# Mutating a minibinder against a halobacterial CBS domain protein

A glycine, with no side chain of its own, sits among the valines, leucines and isoleucines of a long helix in the target, a CBS domain containing protein from Halobacteria. An 88-residue minibinder was modelled against this helix and its surroundings. All structures and binding effects described here, however believable, were computed and not measured.

Target sequence: MPVGTLAVDAVTARKNTPLPELVELMRTEDLGALVIVEADKPVGIVTDRDIAMAMADFQDLEAVTAKQVMSADPVTIHQDATACDLPATMAEGHVRRIPVVDDTGDLVGIATLDDVVATVGRMLEDIATVIESQSPEYEPTE

Starting binder: HRKDRKDRRDKDRKERKERLKKVKKKAAEIVKVLVPQYGDEDDDEEDVDDLEDEDIEEQLKIAKRLASKSDDKLIEQLIQPLEFLAQL

Backbone model:
């Protein structure tokens, strides 16, 4: 299964986006992370944890930008990569979210562990549906 | 408010954990159904009856054994979901 089928749309911001705008964007989109882009390429990730840590590191939060708080140069994965590699890649990079890119390195989405679990659930539901159609005695508990 | 935000995060964490638990439960149910349909006399139904939802590596082992005895595409389709779960 290609990683691109697991990816969801990412909400993005630019490197020089001020921290208050990052917070507002997370709030309005109900998200815990933003992908920071430059020329459509992922150059960083900002999480709500990064913002919380920035409150300890900086005195004038309105002057702080995404570049100063982001995790720069994130681990990425190609949309055609095998999705079975996602958990290991996330563990090695110590991340729960990975930007998904195309052949030119342009951002096409973001993949999370939650999306992997949801996809596995759908695969299992499809299998259960086939079993029920082949065997009248089978009654799934779901 | 800060209290409301903490409560929502705790709820979100619990919901993600429950989702994974439901997926593992569904996988175990499918494995338990497939052993009587595709297994042979050497398969131990008592071991399958004791199979816990969290025994993903054992479920994968069972599915691979069934797949080696059958060309059924349905059994082969179960391998990939179990491999994903084993890595989580």
């Amino acid at each position: 299964m290609p990683v691109g089928t697991l990816a969801v749309d990412a909400v993005t911001a630019r490197k020089n986006t001020p921290l208050p705008e990052l917070v507002e964007l997370m709030r309005t989109e109900d998200l815990g992370a933003l992908v920071i882009v430059e020329a459509d390429k992922p150059v960083g990730i900002v999480t709500d944890r990064d913002i919380a840590m920035a409150m300890a590191d900086f005195q004038d939060l309105e002057a702080v930008t995404a570049k100063q708080v982001m995790s720069a140069d994130p681990v990425t994965i190609h949309q055609d990569a095998t999705a079975c590699d996602l958990p290991a890649t996330m563990a090695e990079g110590h991340v729960r979210r990975i930007p998904v890119v195309d052949d030119t390195g342009d951002l096409v989405g973001i993949a999370t562990l939650d999306d992997v679990v949801a996809t596995v659930g759908r695969m299992l539901e499809d299998i259960a549906t086939v079993i029920e159609s082949q065997s009248p005695e089978y009654e799934p508990t779901e | 408010h800060r209290k409301d935000r903490k409560d929502r995060r705790d709820k979100d964490r619990k919901e993600r954990k429950e989702r994974l638990k439901k997926v593992k439960k569904k996988a175990a149910e499918i494995v338990k159904v497939l052993v009587p349909q595709y297994g042979d006399e050497d398969d131990d139904e008592e071991d399958v009856d004791d199979l816990e939802d969290e025994d993903i590596e054992e479920q994968l082992k069972i599915a691979k054994r069934l797949a080696s005895k059958s060309d059924d595409k349905l059994i082969e389709q179960l391998i990939q979901p179990l491999e994903f779960l084993a890595q989580l």

The binder met the target mainly through its helices 1 and 4. Each variant was made from the current lead, initially the starting binder, and compared with it. Target residues are labelled as such, and all others belong to the binder.

## R9F + A27E

R9F + A27E was predicted to destabilize the complex. In helix 1, R9 had formed a salt bridge with target D48, while A27 rested against target L124. The variant had no reliable pose, so the explanation is an inference: it removed a charge pair and probably placed a carboxylate against a leucine.

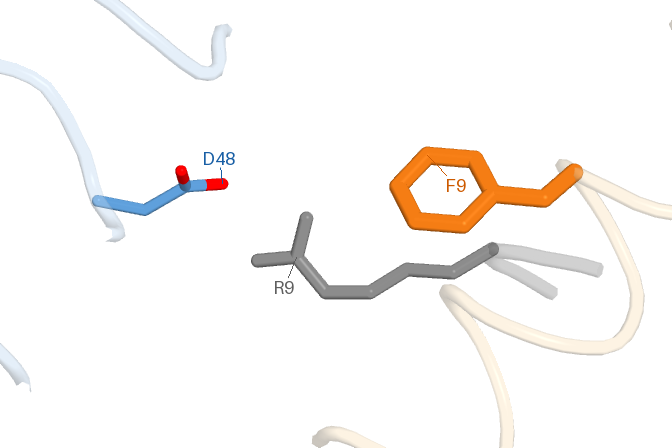
R9F overlaid on the earlier pose near target D48, with the old side chain gray, the new one orange and the target residue blue. In every panel, a dashed line is a polar contact in that particular model; the description keeps to bonds found in a majority of the models.

## V23E

With V23E alone, the modelled interaction got weaker. V23 in helix 1 had fitted against target V120 and G121, the glycine of the long helix. Glutamate could not be placed with confidence, but it would probably have to shed water there with no positive partner to compensate.

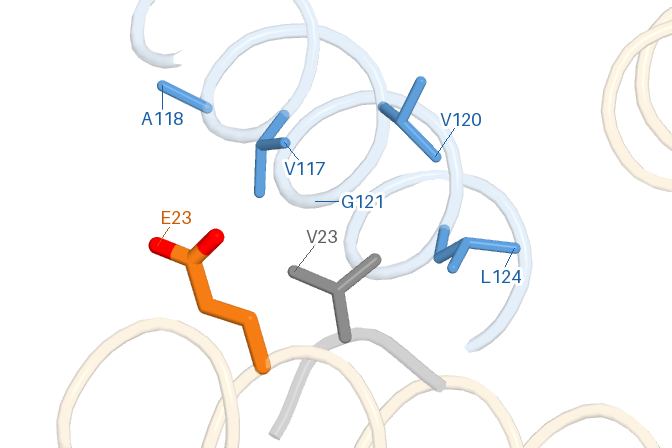
V23E on the earlier pose, with target V117, V120, G121 and L124.

## R8N + K26H + F84W

R8N + K26H + F84W weakened the modelled interaction. R8 had only grazed target D30, whereas K26 lay against target L124 and E142, and F84 in helix 4 nestled among target A83, C84, V116 and V120. Tryptophan may have been too large for that space, although three mutations and an uncertain structure left the cause open.

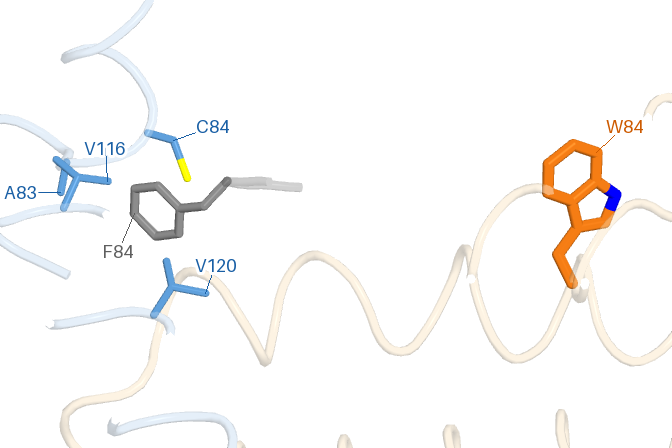
F84W on the earlier pose, among target A83, C84, V116 and V120.

## A27I + L34R

The helix 1 pair A27I + L34R was predicted to make the complex less stable. A27 had touched target L124, and L34 target I131. No dependable arrangement emerged. Isoleucine may have crowded the first contact, or arginine may have brought unwelcome charge to the second.

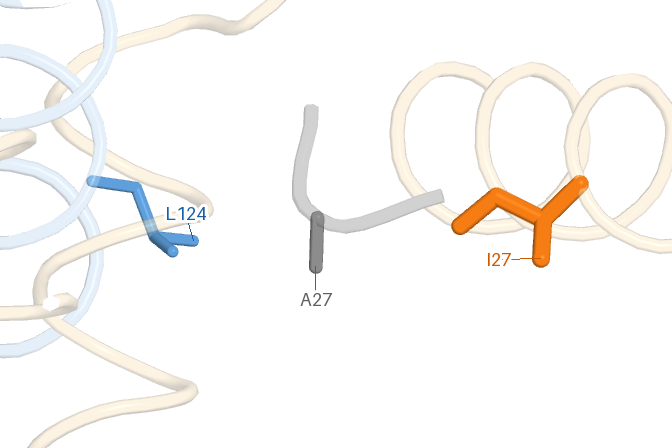
A27I on the earlier pose, beside target L124.

## K11L + L74A

With K11L + L74A, the modelled interaction got stronger, and this variant became the current lead. Position 11 in helix 1 had no consistent target contact before or after. In helix 4, L74 had pressed against target I127, V130 and I131, which alanine only brushed. Lighter contact did not readily explain the gain, and neither mutation was tested alone.

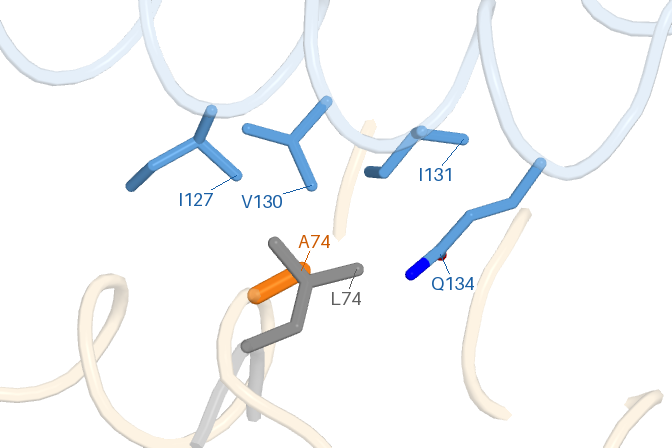
L74A with target I127, V130, I131 and Q134.

## A27E + L85F

A27E + L85F was predicted to destabilize the complex severely. A27 and L85, from helices 1 and 4, had covered target L124 and V120, a helical turn apart. The new geometry was unresolved, but either charge or aromatic bulk could have disrupted this close, nonpolar fit.

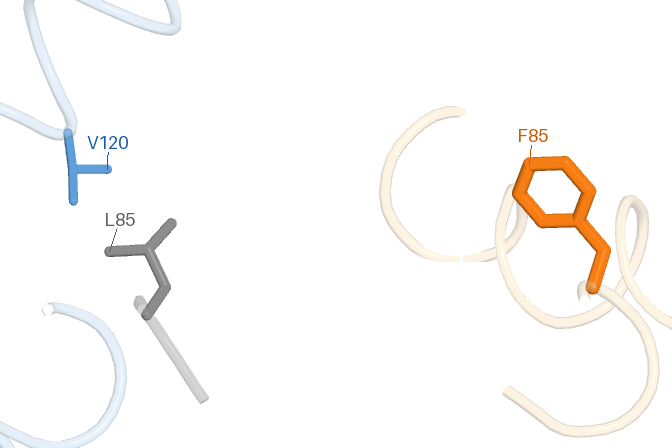
L85F on the earlier pose, next to target V120.

## K26S + Q77R

K26S + Q77R gave a weaker modelled interaction. Serine lost the contact that K26 had made with target L124, while arginine in helix 4 kept that of Q77 with target I127. The binder also shifted, and V33 parted from target Y138. Lysine's long hydrocarbon stem may have supplied packing that serine was too short to replace.

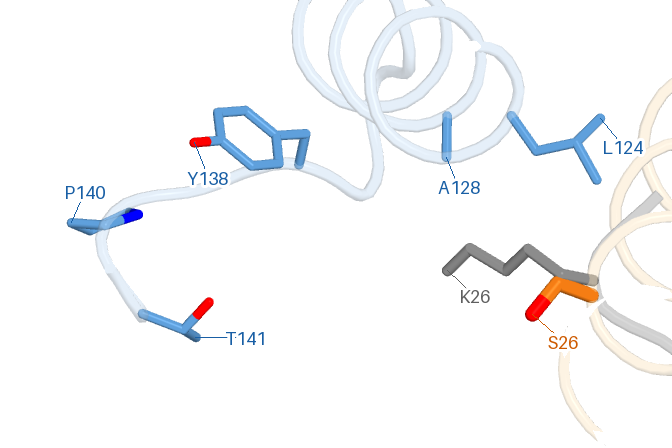
K26S with target L124, A128, Y138 and T141.

## K26T + L85V

The modelled interaction got much weaker with K26T + L85V. Both mutations put shorter, beta-branched side chains into helices, where K26 had reached target L124 and L85 target V120. Lost reach or lower helix propensity could have been responsible, though there was no trustworthy pose to check.

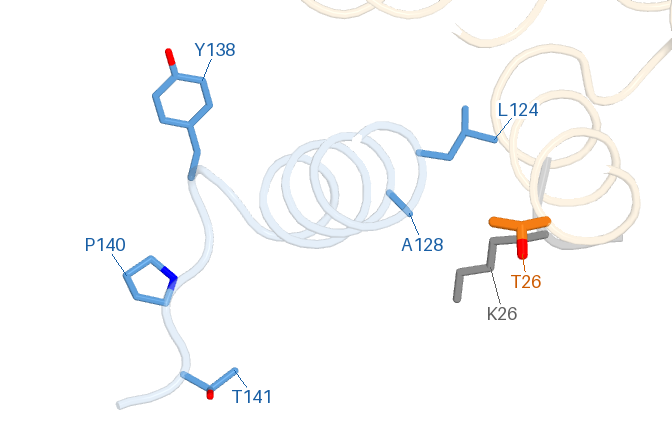
K26T with target L124, A128, Y138 and T141.

## K6Q + Q80E

K6Q + Q80E was predicted to stabilize the complex, and both mutations were carried forward. Neither residue at position 6 engaged the target consistently. In helix 4, Q80 had leaned on target M123, whereas E80 lay against target M1 and hydrogen-bonded to its backbone.

A carboxylate is a good acceptor and may have suited the target's amino terminus, although its effect was not isolated. The gain came even as P81 lost contact with target L124, and F84 with target C84.

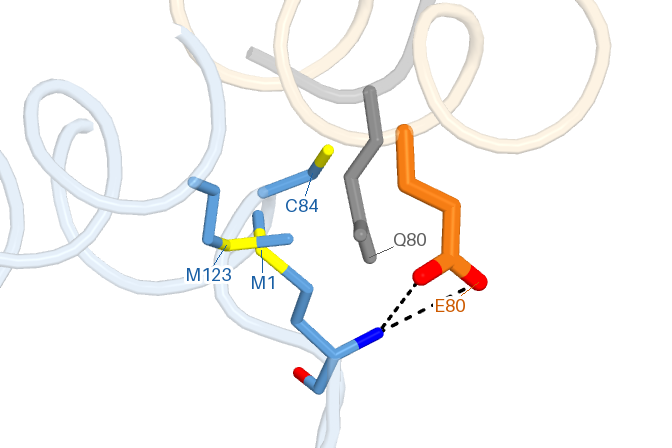
Q80E with target M1, C84 and M123.

## R19F + E80Q + P81K

R19F + E80Q + P81K sharply weakened the modelled interaction. R19 had no regular partner in the current lead, but E80 bonded to target M1 and P81 sat against target M123. The variant could not be positioned reliably. Swapping a local negative charge for a positive one, and compact proline for long lysine, may have spoiled the fit of helix 4.

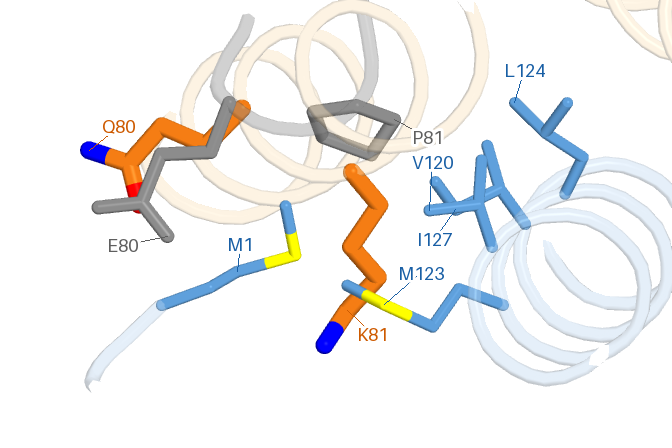
E80Q + P81K on the earlier pose, with target M1, V120, M123 and L124.

## E83H + L88F

A large destabilization was predicted for E83H + L88F. E83 in helix 4 had skimmed target C84, and the terminal L88 had tucked against target P87 and L113. A rigid ring may have fitted there less well than leucine, but the structure was too uncertain to rule out the histidine as the cause.

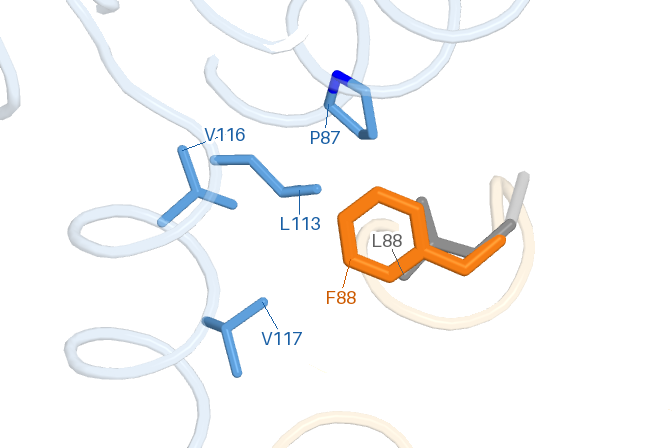
L88F with target P87, L113, V116 and V117.

## L20F + A27K

L20F + A27K left the modelled interaction far weaker. Along helix 1, L20 had met target V117 and A27 target L124. No convincing pose was found. Both replacements were larger and one was charged, so they plausibly held the helix away from this hydrophobic surface.

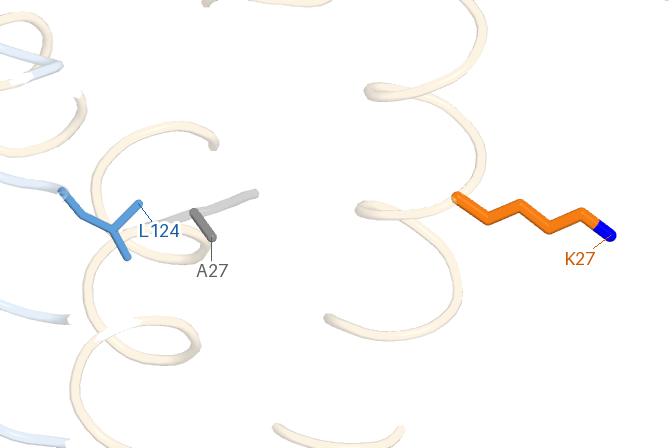
A27K on the earlier pose, beside target L124.

## R9E + R19Y

R9E + R19Y was predicted to destabilize the complex greatly. In helix 1, R9 had been close to the like charge of target R49, while E9 found no lasting partner. Tyrosine reached target V117 and A118 from the previously unengaged position 19.

Elsewhere, L78, P81 and F84 gained contacts with target I127, L124 and C84, respectively, but A74 left target I131 and F84 left target M1 and L113. This mixed exchange did not explain so large a loss.

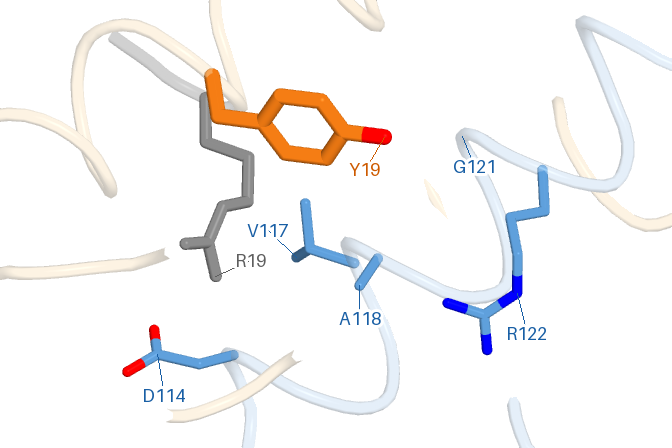
R19Y with target D114, V117, A118 and R122.

## R5Y + L20I + D72N

R5Y + L20I + D72N strengthened the modelled interaction and became the current lead. In helix 1, R5 had hardly reached target A52, whereas Y5 lay against target R49 and A52 and hydrogen-bonded to the backbone of the former. I20 kept leucine's contact with target V117. In a loop, N72 turned a glancing contact with target Q134 into a hydrogen bond.

R19 also gained a salt bridge with target D114, and P81 regained target L124. Better anchoring at widely separated points may have helped, but no single mutation could be credited.

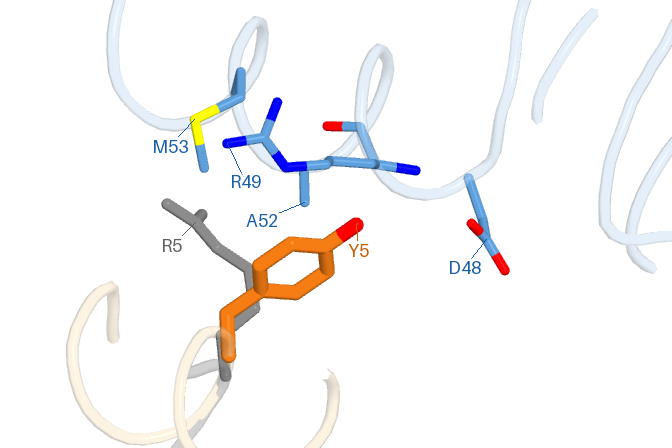
R5Y, with the old binder overlaid on the new pose, near target D48, R49, A52 and M53.

## V23I + L88Y

With V23I + L88Y, the modelled interaction got much weaker. V23 had faced target G121, and L88 target P87 and L113. The variant's placement was uncertain. A glycine lets a neighboring helix approach closely, so even one extra carbon might have crowded it, while tyrosine added bulk and polarity at the binder's end.

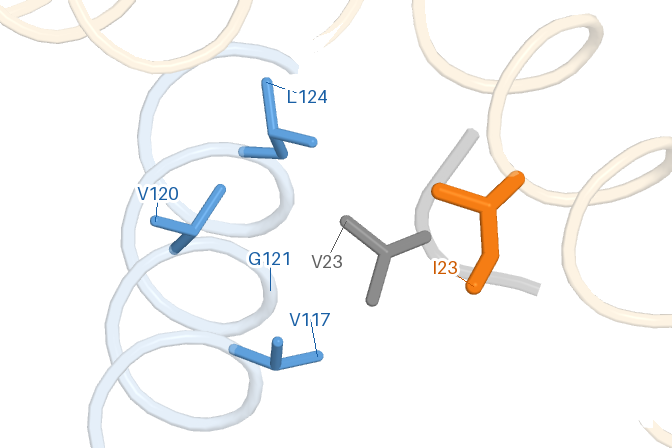
V23I on the earlier pose, with target V117, V120, G121 and L124.

## L34F + Y38F + L78I

L34F + Y38F + L78I was predicted to be strongly destabilizing. In helix 1, L34 had contacted target I131 and Y38 had hydrogen-bonded to target Q134. L78 in helix 4 had lightly touched target L124 and I127. Without a credible pose, the missing tyrosine hydroxyl and the reshaped hydrophobic side chains all remained possible causes.

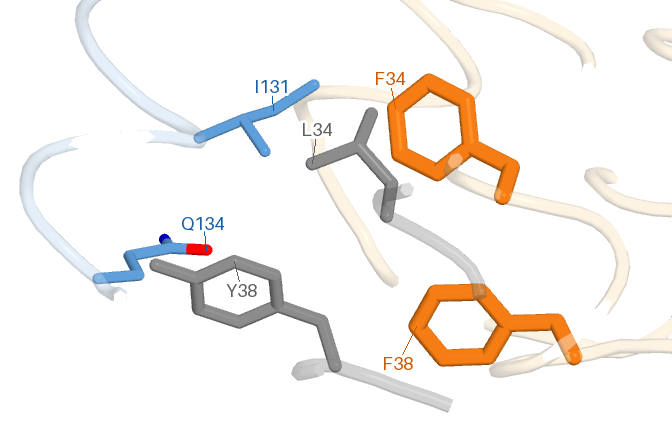
L34F + Y38F with target I131 and Q134.

## I30L

The single mutation I30L was predicted to stabilize the complex and joined the current lead. In helix 1, I30 had touched target L124 and A128. Leucine kept both and added target I127 and I131. It has the same atoms as isoleucine but branches farther from the backbone, which probably suited both this patch and the binder's helix.

Other contacts adjusted too. R16 settled against target R96 and L113, V23 moved from target G121 to V120, and F84 lost target L113 and V117.

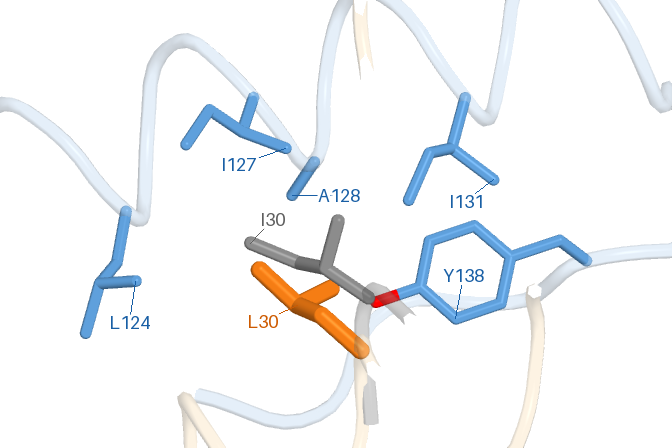
I30L with target L124, I127, A128 and I131.

## R16L + L78D

R16L + L78D made the modelled interaction far weaker. R16 in helix 1 had formed a salt bridge with target D114 and rested on target L113 and R96, despite the latter's like charge. L78 in helix 4 had covered target I127. No clear pose emerged, but losing the salt bridge or burying an aspartate could each have been costly.

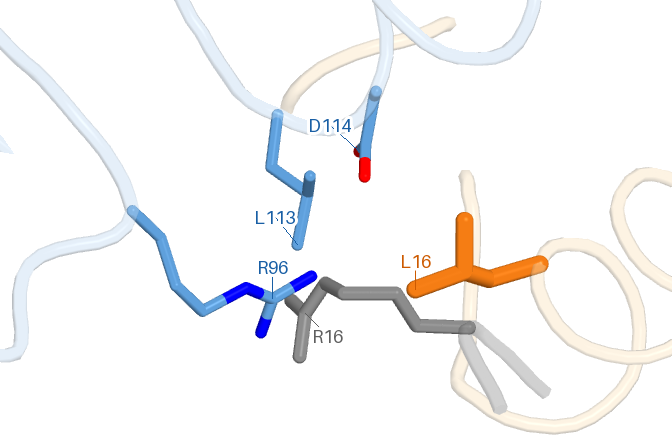
R16L with target R96, L113 and D114.

## The resulting binder

The best design was the I30L variant, which carried R5Y + K6Q + K11L + L20I + I30L + D72N + L74A + Q80E. Its modelled interaction was far stronger than that of the starting binder, and its interface was predicted with confidence.

Final binder: HRKDYQDRRDLDRKERKERIKKVKKKAAELVKVLVPQYGDEDDDEEDVDDLEDEDIEEQLKIAKRLASKSDNKAIEQLIEPLEFLAQL

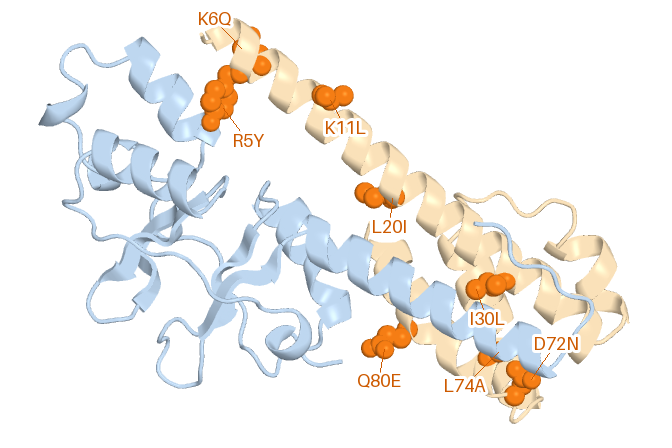
The final complex, with the target pale blue, the binder pale orange and the mutated side chains as orange spheres.

## What this target wants from a binder

The predictions favored closely fitted, mostly aliphatic side chains along the target helix from V117 to I131. Binder helix 1 supplied I20, V23, A27, L30 and L34, along with the long side chain of K26, and helix 4 supplied A74, L78, P81 and L85. The ring of F84 sat among target residues including M1, A83, V116 and V120, while L88 covered target P87 and V117. Leucine at position 30 was the only gain traced to one mutation.

Around this core, the favored designs offered specific polar partners: R16 and R19 for target D114, E80 for the backbone of target M1, N72 for target Q134, and E29 for target Y138 and T141. Y5 extended the interface to target D48 and A52.

The predictions disfavored charge on the hydrophobic face, most directly with V23E. Variants that enlarged A27, F84 or L88, shortened K26, or put aromatic rings at positions 20, 34 or 85 also fared worse, though each carried other mutations too. Overall, they favored keeping the core nonpolar, refining its shape without adding bulk, and placing hydrogen bonds at its edges.